# An antibody interface on a Desulfobacterales response regulator

The target is a response regulator from Desulfobacterales, possibly a single domain of it: MRLNLLIVESDNFFRKNLARRLPDEKNWRVLFAGHLIEAIKIVKRENIDVVLLGLKDLKKEGLMILKEVKNIRPLTEIITINSSDQIDLSIEGMKLGAFDDFIVPFDLESLVRRIREAHQKKKRLKKQKR

The starting antibody Fv, numbered sequentially along each chain: VH: EVQLQQSGAELVKPGASVKLSCTASGFTLTNYYMHWVKQRPEQGLEWIGRINPSNGKTKYDPKFQGKATITADTSSNSAYLQLSSLTSEDTAVYYCSRLANFQPPDYWGQGTLVTVSA VL: DIQMTQSPSSLSASLGGKVTITCKASQDIKELLAWYQHKPGKGPRLLIHYASRLQPGIPSRFSGSGSGRDYSFSISNLEPEDIATYYCLQDYSGYTFGGGTKLEIK

Co-folded model of the target and the binder:
């Protein structure tokens, strides 16, 4: 089953560099947004399975995106990416229903594993809902 | 204002060990990987390994497994490179550098010369 | 293991001229390539990342381009302070430097 992954990150080079390093798997579709309005448009238009949400530069706007995504798509899983000097944002993100939180620097392999686990969780919850 | 200050030159005998330091100012280590790089005389640059200072996790180039040990001390804002069982092949300048996720190293130390001589 | 082949190994040019240095990767590195300037007694200086993006504070006479396996770096309007050794670095998978290019001004 195809994984629809949305990367929400205002740092264009971090976003592109991350995307270039993700697995080159035929069942992954990667979409991008920089800010709240763009991210919400995509989430309404597309069935997004997993969101990677950069909190480093987005900060409180990132938390607004998290809340709105969970409101629009309750089964979509969100993984936040943050820096160690903003741990309060990570804590709030987890309270708002994030699947996991990564503090830079992190191993890409660990992130990829959690993306797959988030996707599997969504698939199980959809089956149970039937 | 970001700076990496490395320890001074070392003259050591074969078979000994040496520990080099790299101290950061203008930033906190915990948001960066720290790299170590070797440059032999008239040679290019070789990556040795990196450390995530917040959790102590390291990765090394296979050529340096067993030769190099990278550590960090967040309280002193410093990273270290220990080289063991020194031979003439270890005579080189050693650089430290910092690295954000998915970006190349942006700031480098001035280098530390290690000379291995009988 | 990704290998980087940098050429030429040395190069001589006139003040005000232009030089071009190339790096070829053993596989597609998806533009994840940096260029460094290295002078004796100092640490390497990052000039360009993502193949073509200038670091803040680097003059526009430095430029980079390329994709896939083939990358180039140019310096126009050469100045005396450009005397250095230049290296590419790939960071797509592991970290591999090119062999370096010594630039001299004649």
């Amino acid at each position: 089953m195809r994984l629809n992954l949305l990367i929400v990150e205002s740092d264009n080079f971090f976003r592109k560099n991350l995307a270039r390093r993700l697995p080159d798997e035929k069942n992954w579709r990667v979409l991008f947004a920089g800010h709240l309005i763009e991210a919400i448009k995509i989430v309404k238009r597309e069935n997004i399975d997993v969101v990677l949400l950069g909190l480093k530069d987005l900060k409180k706007e990132g938390l607004m995106i998290l809340k709105e995504v969970k409101n629009i798509r309750p089964l979509t899983e969100i993984i936040t990416i943050n820096s160690s000097d903003q741990i309060d944002l990570s804590i709030e993100g987890m309270k708002l229903g994030a699947f996991d939180d990564f503090i830079v620097p992190f191993d890409l392999e660990s992130l990829v594993r959690r993306i797959r686990e988030a996707h599997q969780k969504k698939k199980r919850l959809k089956k149970q809902k039937r | 204002e970001v700076q990496l200050q490395q320890s001074g030159a070392e003259l050591v005998k074969p078979g000994a060990s040496v520990k080099l330091s790299c101290t950061a100012s203008g930033f906190t280590l915990t948001n960066y990987y720290m790299h170590w790089v070797k440059q032999r005389p008239e040679q290019g640059l070789e990556w040795i390994g990196r450390i995530n200072p917040s959790n102590g996790k390291t990765k090394y180039d296979p050529k340096f497994q067993g030769k190099a040990t990278i550590t960090a001390d967040t309280s002193s804002n410093s990273a270290y490179l220990q080289l063991s069982s020194l031979t003439s092949e270890d005579t080189a300048v050693y650089y430290c550098s910092r690295l954000a996720n998915f970006q190349p190293p942006d700031y480098w130390g001035q280098g530390t010369l290690v000379t291995v001589s009988a | 293991d990704i290998q980087m082949t940098q050429s030429p190994s040395s190069l001589s040019a006139s003040l005000g001229g232009k030089v071009t240095i190339t790096c070829k990767a053993s596989q597609d590195i998806k533009e994840l390539l940096a260029w460094y300037q290295h002078k004796p007694g100092k640490g390497p200086r990052l000039l360009i990342h993502y193949a073509s993006r200038l670091q803040p504070g680097i003059p526009s006479r430095f430029s980079g381009s390329g994709s896939g396996r083939d990358y180039s770096f140019s310096i126009s309007n050469l100045e005396p302070e450009d005397i250095a050794t230049y290296y590419c670095l790939q960071d797509y998978s592991g970290y591999t430097f090119g062999g370096g290019t010594k630039l001299e001004i004649k």

All structures and effects described here are model predictions, plausible but untested by experiment.

## Heavy CDR-H3 and light CDR-L1

The first variant is heavy N101G, in CDR-H3. In the starting design, our initial template, N101 rests against target P105 and F106 and hydrogen-bonds to the F106 backbone. Predicted binding is much weaker. The model cannot place the antibody with confidence, perhaps because glycine removes the anchoring side chain and loosens the loop.

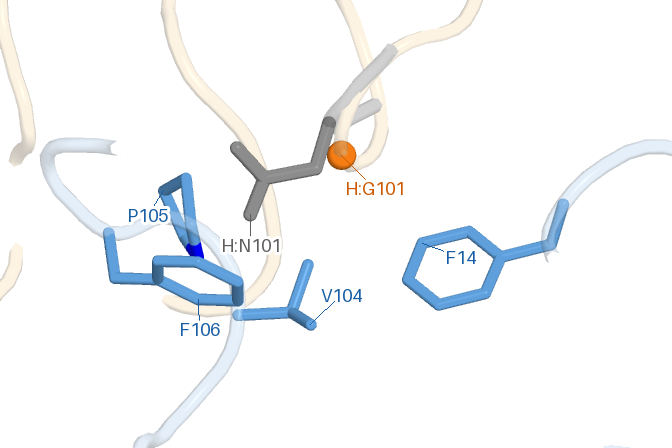
Heavy N101G near target F14, V104, P105 and F106, with the old side chain in gray, the new one in orange and target residues in blue. Throughout, dashed lines are the polar contacts of just the one model drawn; the text counts only contacts that most of the models share.

Heavy N101R swaps the same asparagine for a long, positive side chain. This variant is expected to be a far weaker binder. Again no reliable pose emerges; arginine's length and charge may be hard to accommodate beside P105 and F106.

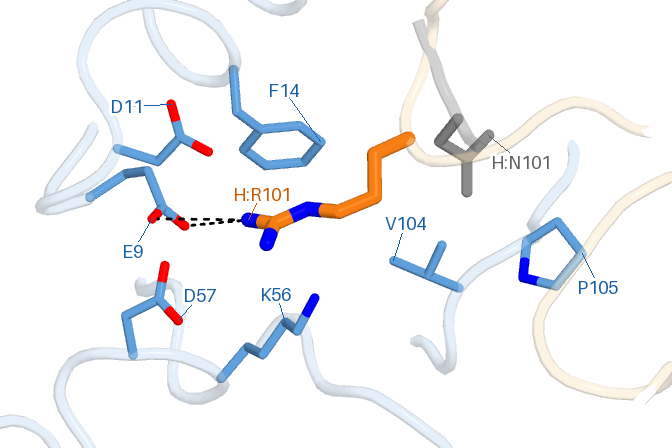
Heavy N101R with surrounding target residues, including E9, D11, F14, V104 and P105.

Heavy N101F offers those two target residues an aromatic ring in place of the amide. Predicted binding is weaker. The ring adds contact with target F14 and V104, but the hydrogen bond disappears, and neighboring heavy F102 loses its hold on target F106 and L108. Those losses probably outweigh the extra packing.

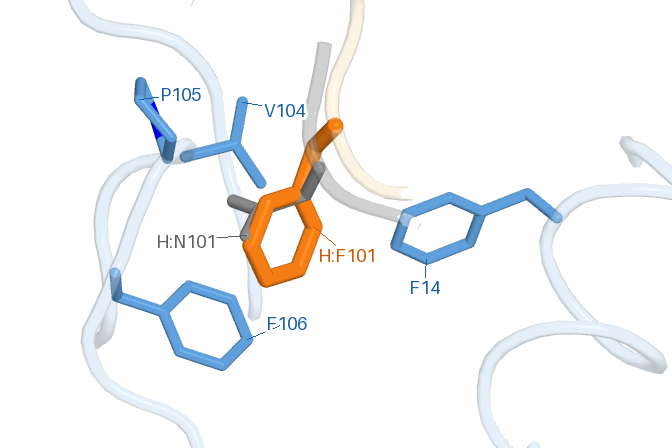
Heavy N101F beside target F14, V104, P105 and F106.

In CDR-L1, light L32R replaces a leucine that lies against target R21. The variant is expected to bind much more weakly. Its pose is uncertain, but repulsion from target R20 and R21 is a plausible cause.

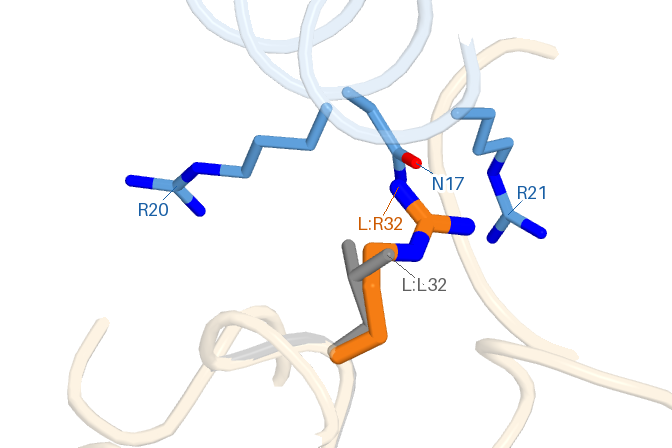
Light L32R, overlaid on the template's pose, near target N17, R20 and R21.

Heavy N101Q lengthens the asparagine that bonds to the target F106 backbone by one carbon. Predicted binding is stronger, and this becomes the template. Glutamine keeps the bond and the packing on P105 and F106 while also reaching target F14 and V104. It seems to gain phenylalanine's reach without giving up the polar anchor.

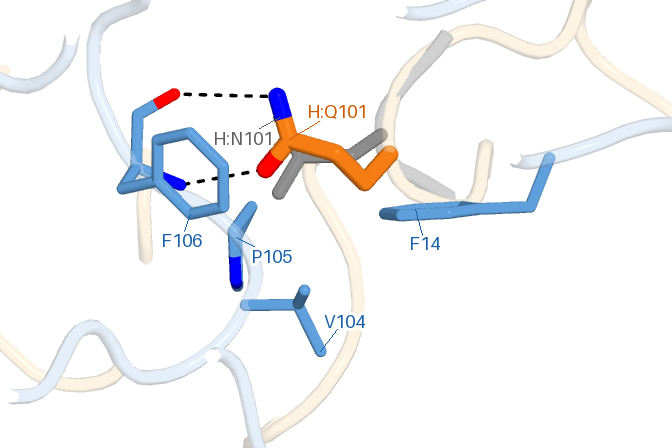
Heavy N101Q beside target F14, V104, P105 and F106.

## Heavy CDR-H3 and CDR-H2

Heavy F102W enlarges a ring that nestles among target F14, N17, L18, R21, F106 and L108. The result is expected to be a weaker binder. Tryptophan's backbone hydrogen-bonds to N17 and R21, but packing against N17 and L108 is lost, suggesting that the larger ring fits this pocket poorly.

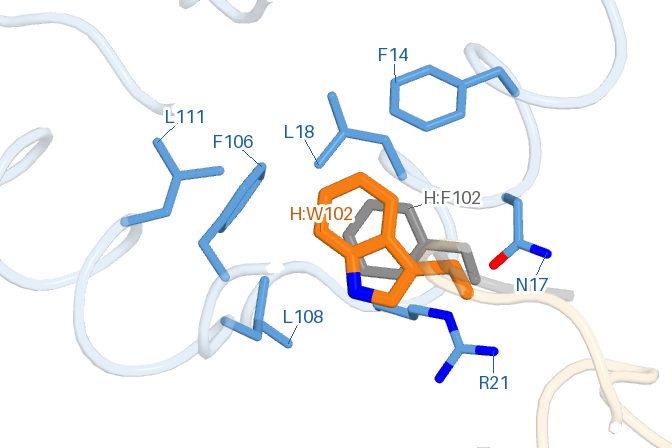
Heavy F102W among target F14, N17, L18, R21, F106, L108 and L111.

In CDR-H2, heavy N52F changes a residue that touches target P105 and hydrogen-bonds to its backbone. Predicted binding is weaker. The ring still touches P105 but cannot make that bond, and heavy N31 loses its bond to the target S84 backbone. A rigid ring may be awkward here, bringing no new contact in return.

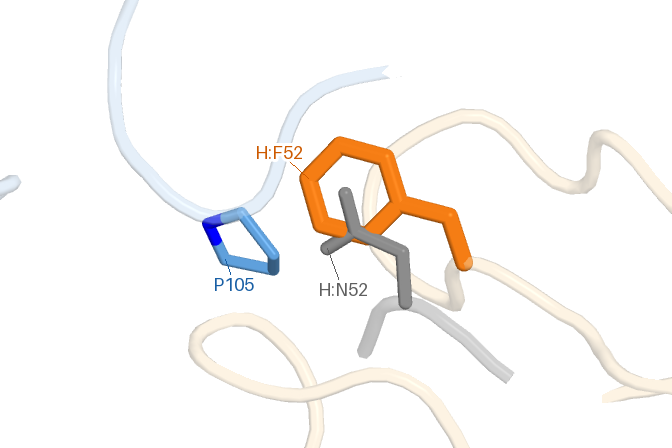
Heavy N52F beside target P105.

Heavy F102Y adds a hydroxyl to the ring in the pocket lined by target F14, L18, F106 and L108. This is expected to be a much weaker binder. Most contacts survive, but the one with L108 goes. Burying a polar group among these greasy side chains is probably costly.

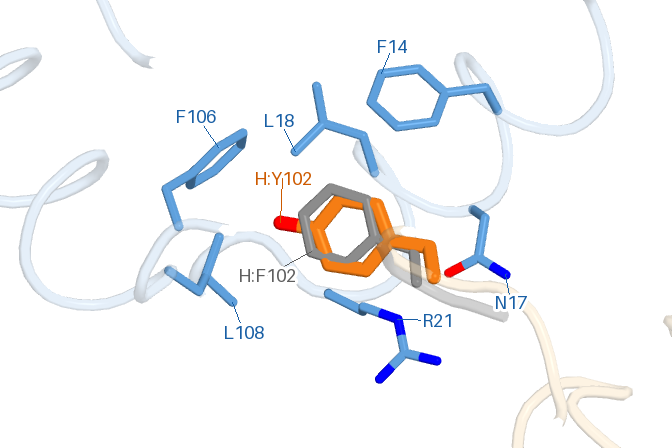
Heavy F102Y among target F14, N17, L18, R21, F106 and L108.

Heavy N52M puts a flexible, nonpolar side chain in place of the amide bonded to target P105. Predicted binding is about the same, so the template keeps N52. Methionine gives up the hydrogen bond but packs against both P105 and F106, which may compensate in a way phenylalanine does not.

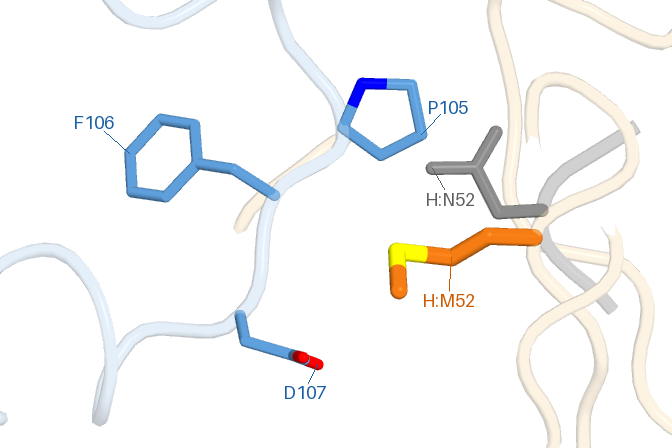
Heavy N52M near target P105, F106 and D107.

## Heavy CDR-H1

Heavy N31K replaces an asparagine that hydrogen-bonds to the side chain and backbone of target S84. Predicted binding is essentially unchanged, and N31 stays. Lysine instead lies against target D85 and forms a salt bridge with it, apparently an even trade.

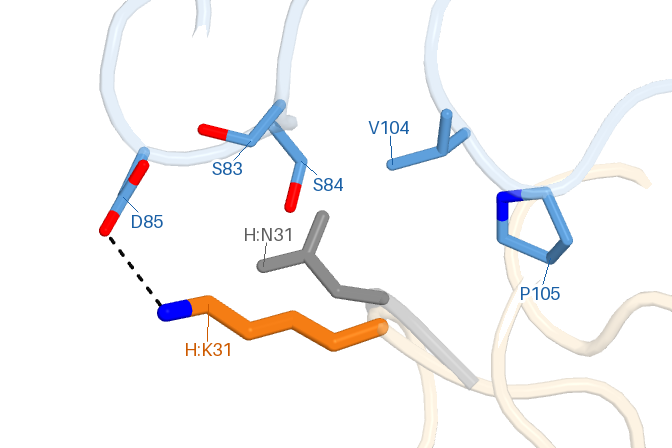
Heavy N31K near target S83, S84, D85, V104 and P105.

Heavy Y32F removes the hydroxyl from a tyrosine that only grazes target P105. The variant is expected to bind about as well as the template and is not kept. Phenylalanine's contact is just as marginal. Light K30 and E31 lose their polar links to target R20, with no evident net cost.

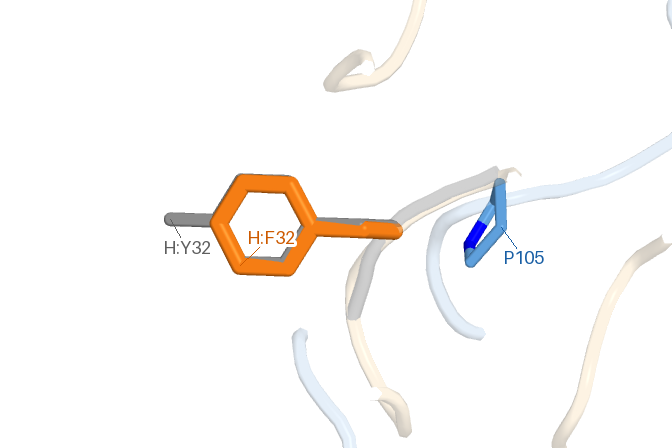
Heavy Y32F near target P105.

Next door, heavy Y33F makes the same change to a tyrosine that packs against target P105 and hydrogen-bonds to the F106 backbone. It is expected to be a stronger binder and becomes the template. The ring now packs against both P105 and F106, although its hydrogen bond is gone, as is the one from heavy N31 to the target S84 backbone. Nonpolar contact appears to be worth more here than the hydroxyl.

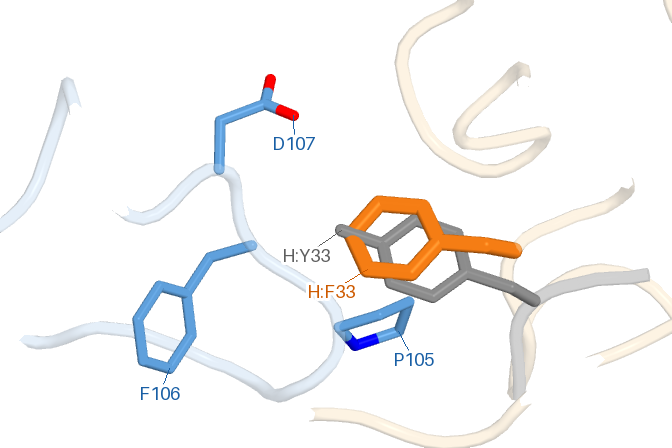
Heavy Y33F beside target P105, F106 and D107.

## Heavy CDR-H3 and CDR-H1

Heavy L99S shrinks a CDR-H3 residue that has no persistent contact with the target. Predicted binding is stronger, and the mutation joins the template. Serine makes no lasting contact either, so contacts do not explain the gain. An effect on the loop's shape is one possibility.

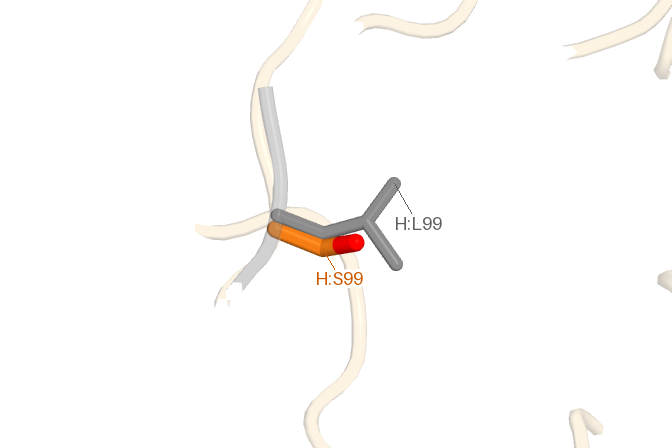
Heavy L99S, with no target residue close enough to be drawn.

Heavy F102H puts a smaller, polar ring in place of the phenylalanine surrounded by target F14, N17, L18, R21, F106 and L108. Predicted binding is far weaker. Histidine loses F106, L108 and the bond from its own backbone to R21, while heavy F33 also slips off F106. As with tyrosine, polarity seems ill suited to this pocket.

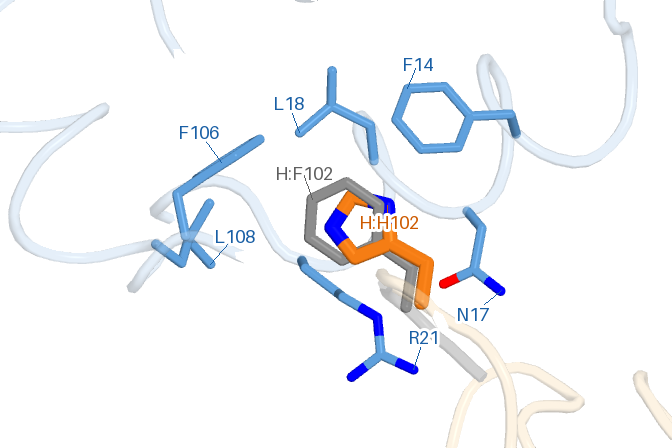
Heavy F102H among target F14, N17, L18, R21, F106 and L108.

Heavy N31K returns on the current template, where N31 bonds only to the side chain of target S84. Expected binding is about level, so the mutation is left out. Lysine again pairs with target D85, while the heavy F102 backbone loses its bond to target N17. The salt bridge seems to bring no net benefit.

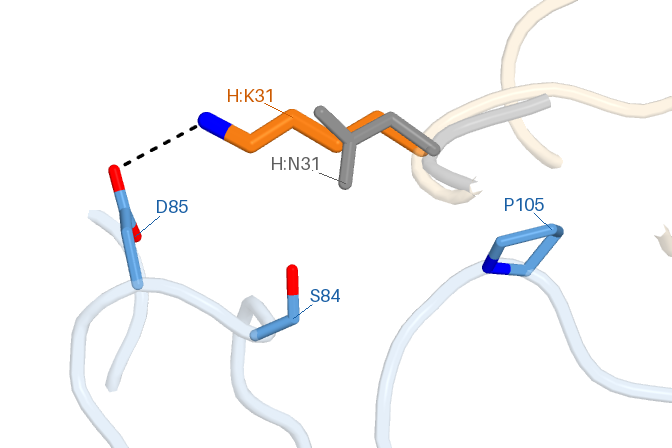
Heavy N31K near target S84, D85 and P105.

## What the target wants

The best design carries heavy Y33F, L99S and N101Q, and is expected to be a much stronger binder than the starting antibody: VH: EVQLQQSGAELVKPGASVKLSCTASGFTLTNYFMHWVKQRPEQGLEWIGRINPSNGKTKYDPKFQGKATITADTSSNSAYLQLSSLTSEDTAVYYCSRSAQFQPPDYWGQGTLVTVSA VL: DIQMTQSPSSLSASLGGKVTITCKASQDIKELLAWYQHKPGKGPRLLIHYASRLQPGIPSRFSGSGSGRDYSFSISNLEPEDIATYYCLQDYSGYTFGGGTKLEIK

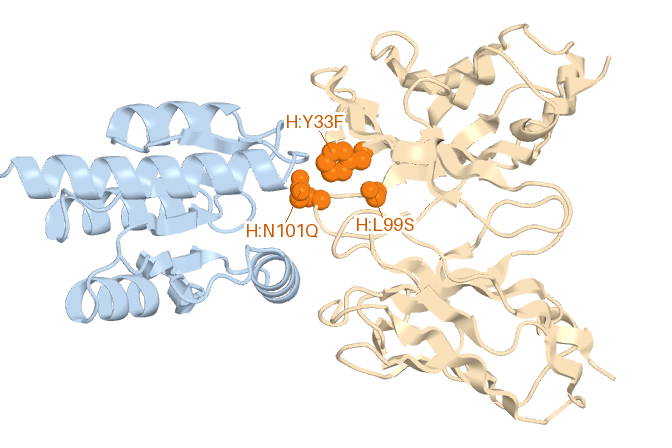
The final complex, with the target in pale blue, the antibody in pale orange and side chains that differ from the start as orange spheres.

The predictions favor an interface built around heavy 101 and 102. Position 102 does best with phenylalanine in the pocket formed by target F14, L18, F106 and L108; a larger ring loses ground, and tyrosine or histidine loses much more. Position 101 prefers glutamine, which bonds to the target F106 backbone while reaching F14 and V104. Glycine, arginine and phenylalanine are best avoided there.

Nearby, the model prefers phenylalanine to tyrosine at heavy 33, against target P105 and F106, and serine to leucine at heavy 99. Heavy 52 accepts asparagine or methionine but disfavors phenylalanine, while heavy 31 and 32 tolerate the changes tried.

Complementary charges surround this core in the modelled complex, though none was itself mutated. Heavy R50, K57 and K59 pair with target D107, and K59 also with E109. Light K30, E31 and D91 pair with target D24, R20 and R21, respectively. Light Y50 and R53 cover target F13. At light 32, beside target R21, the predictions favor keeping leucine and avoiding arginine.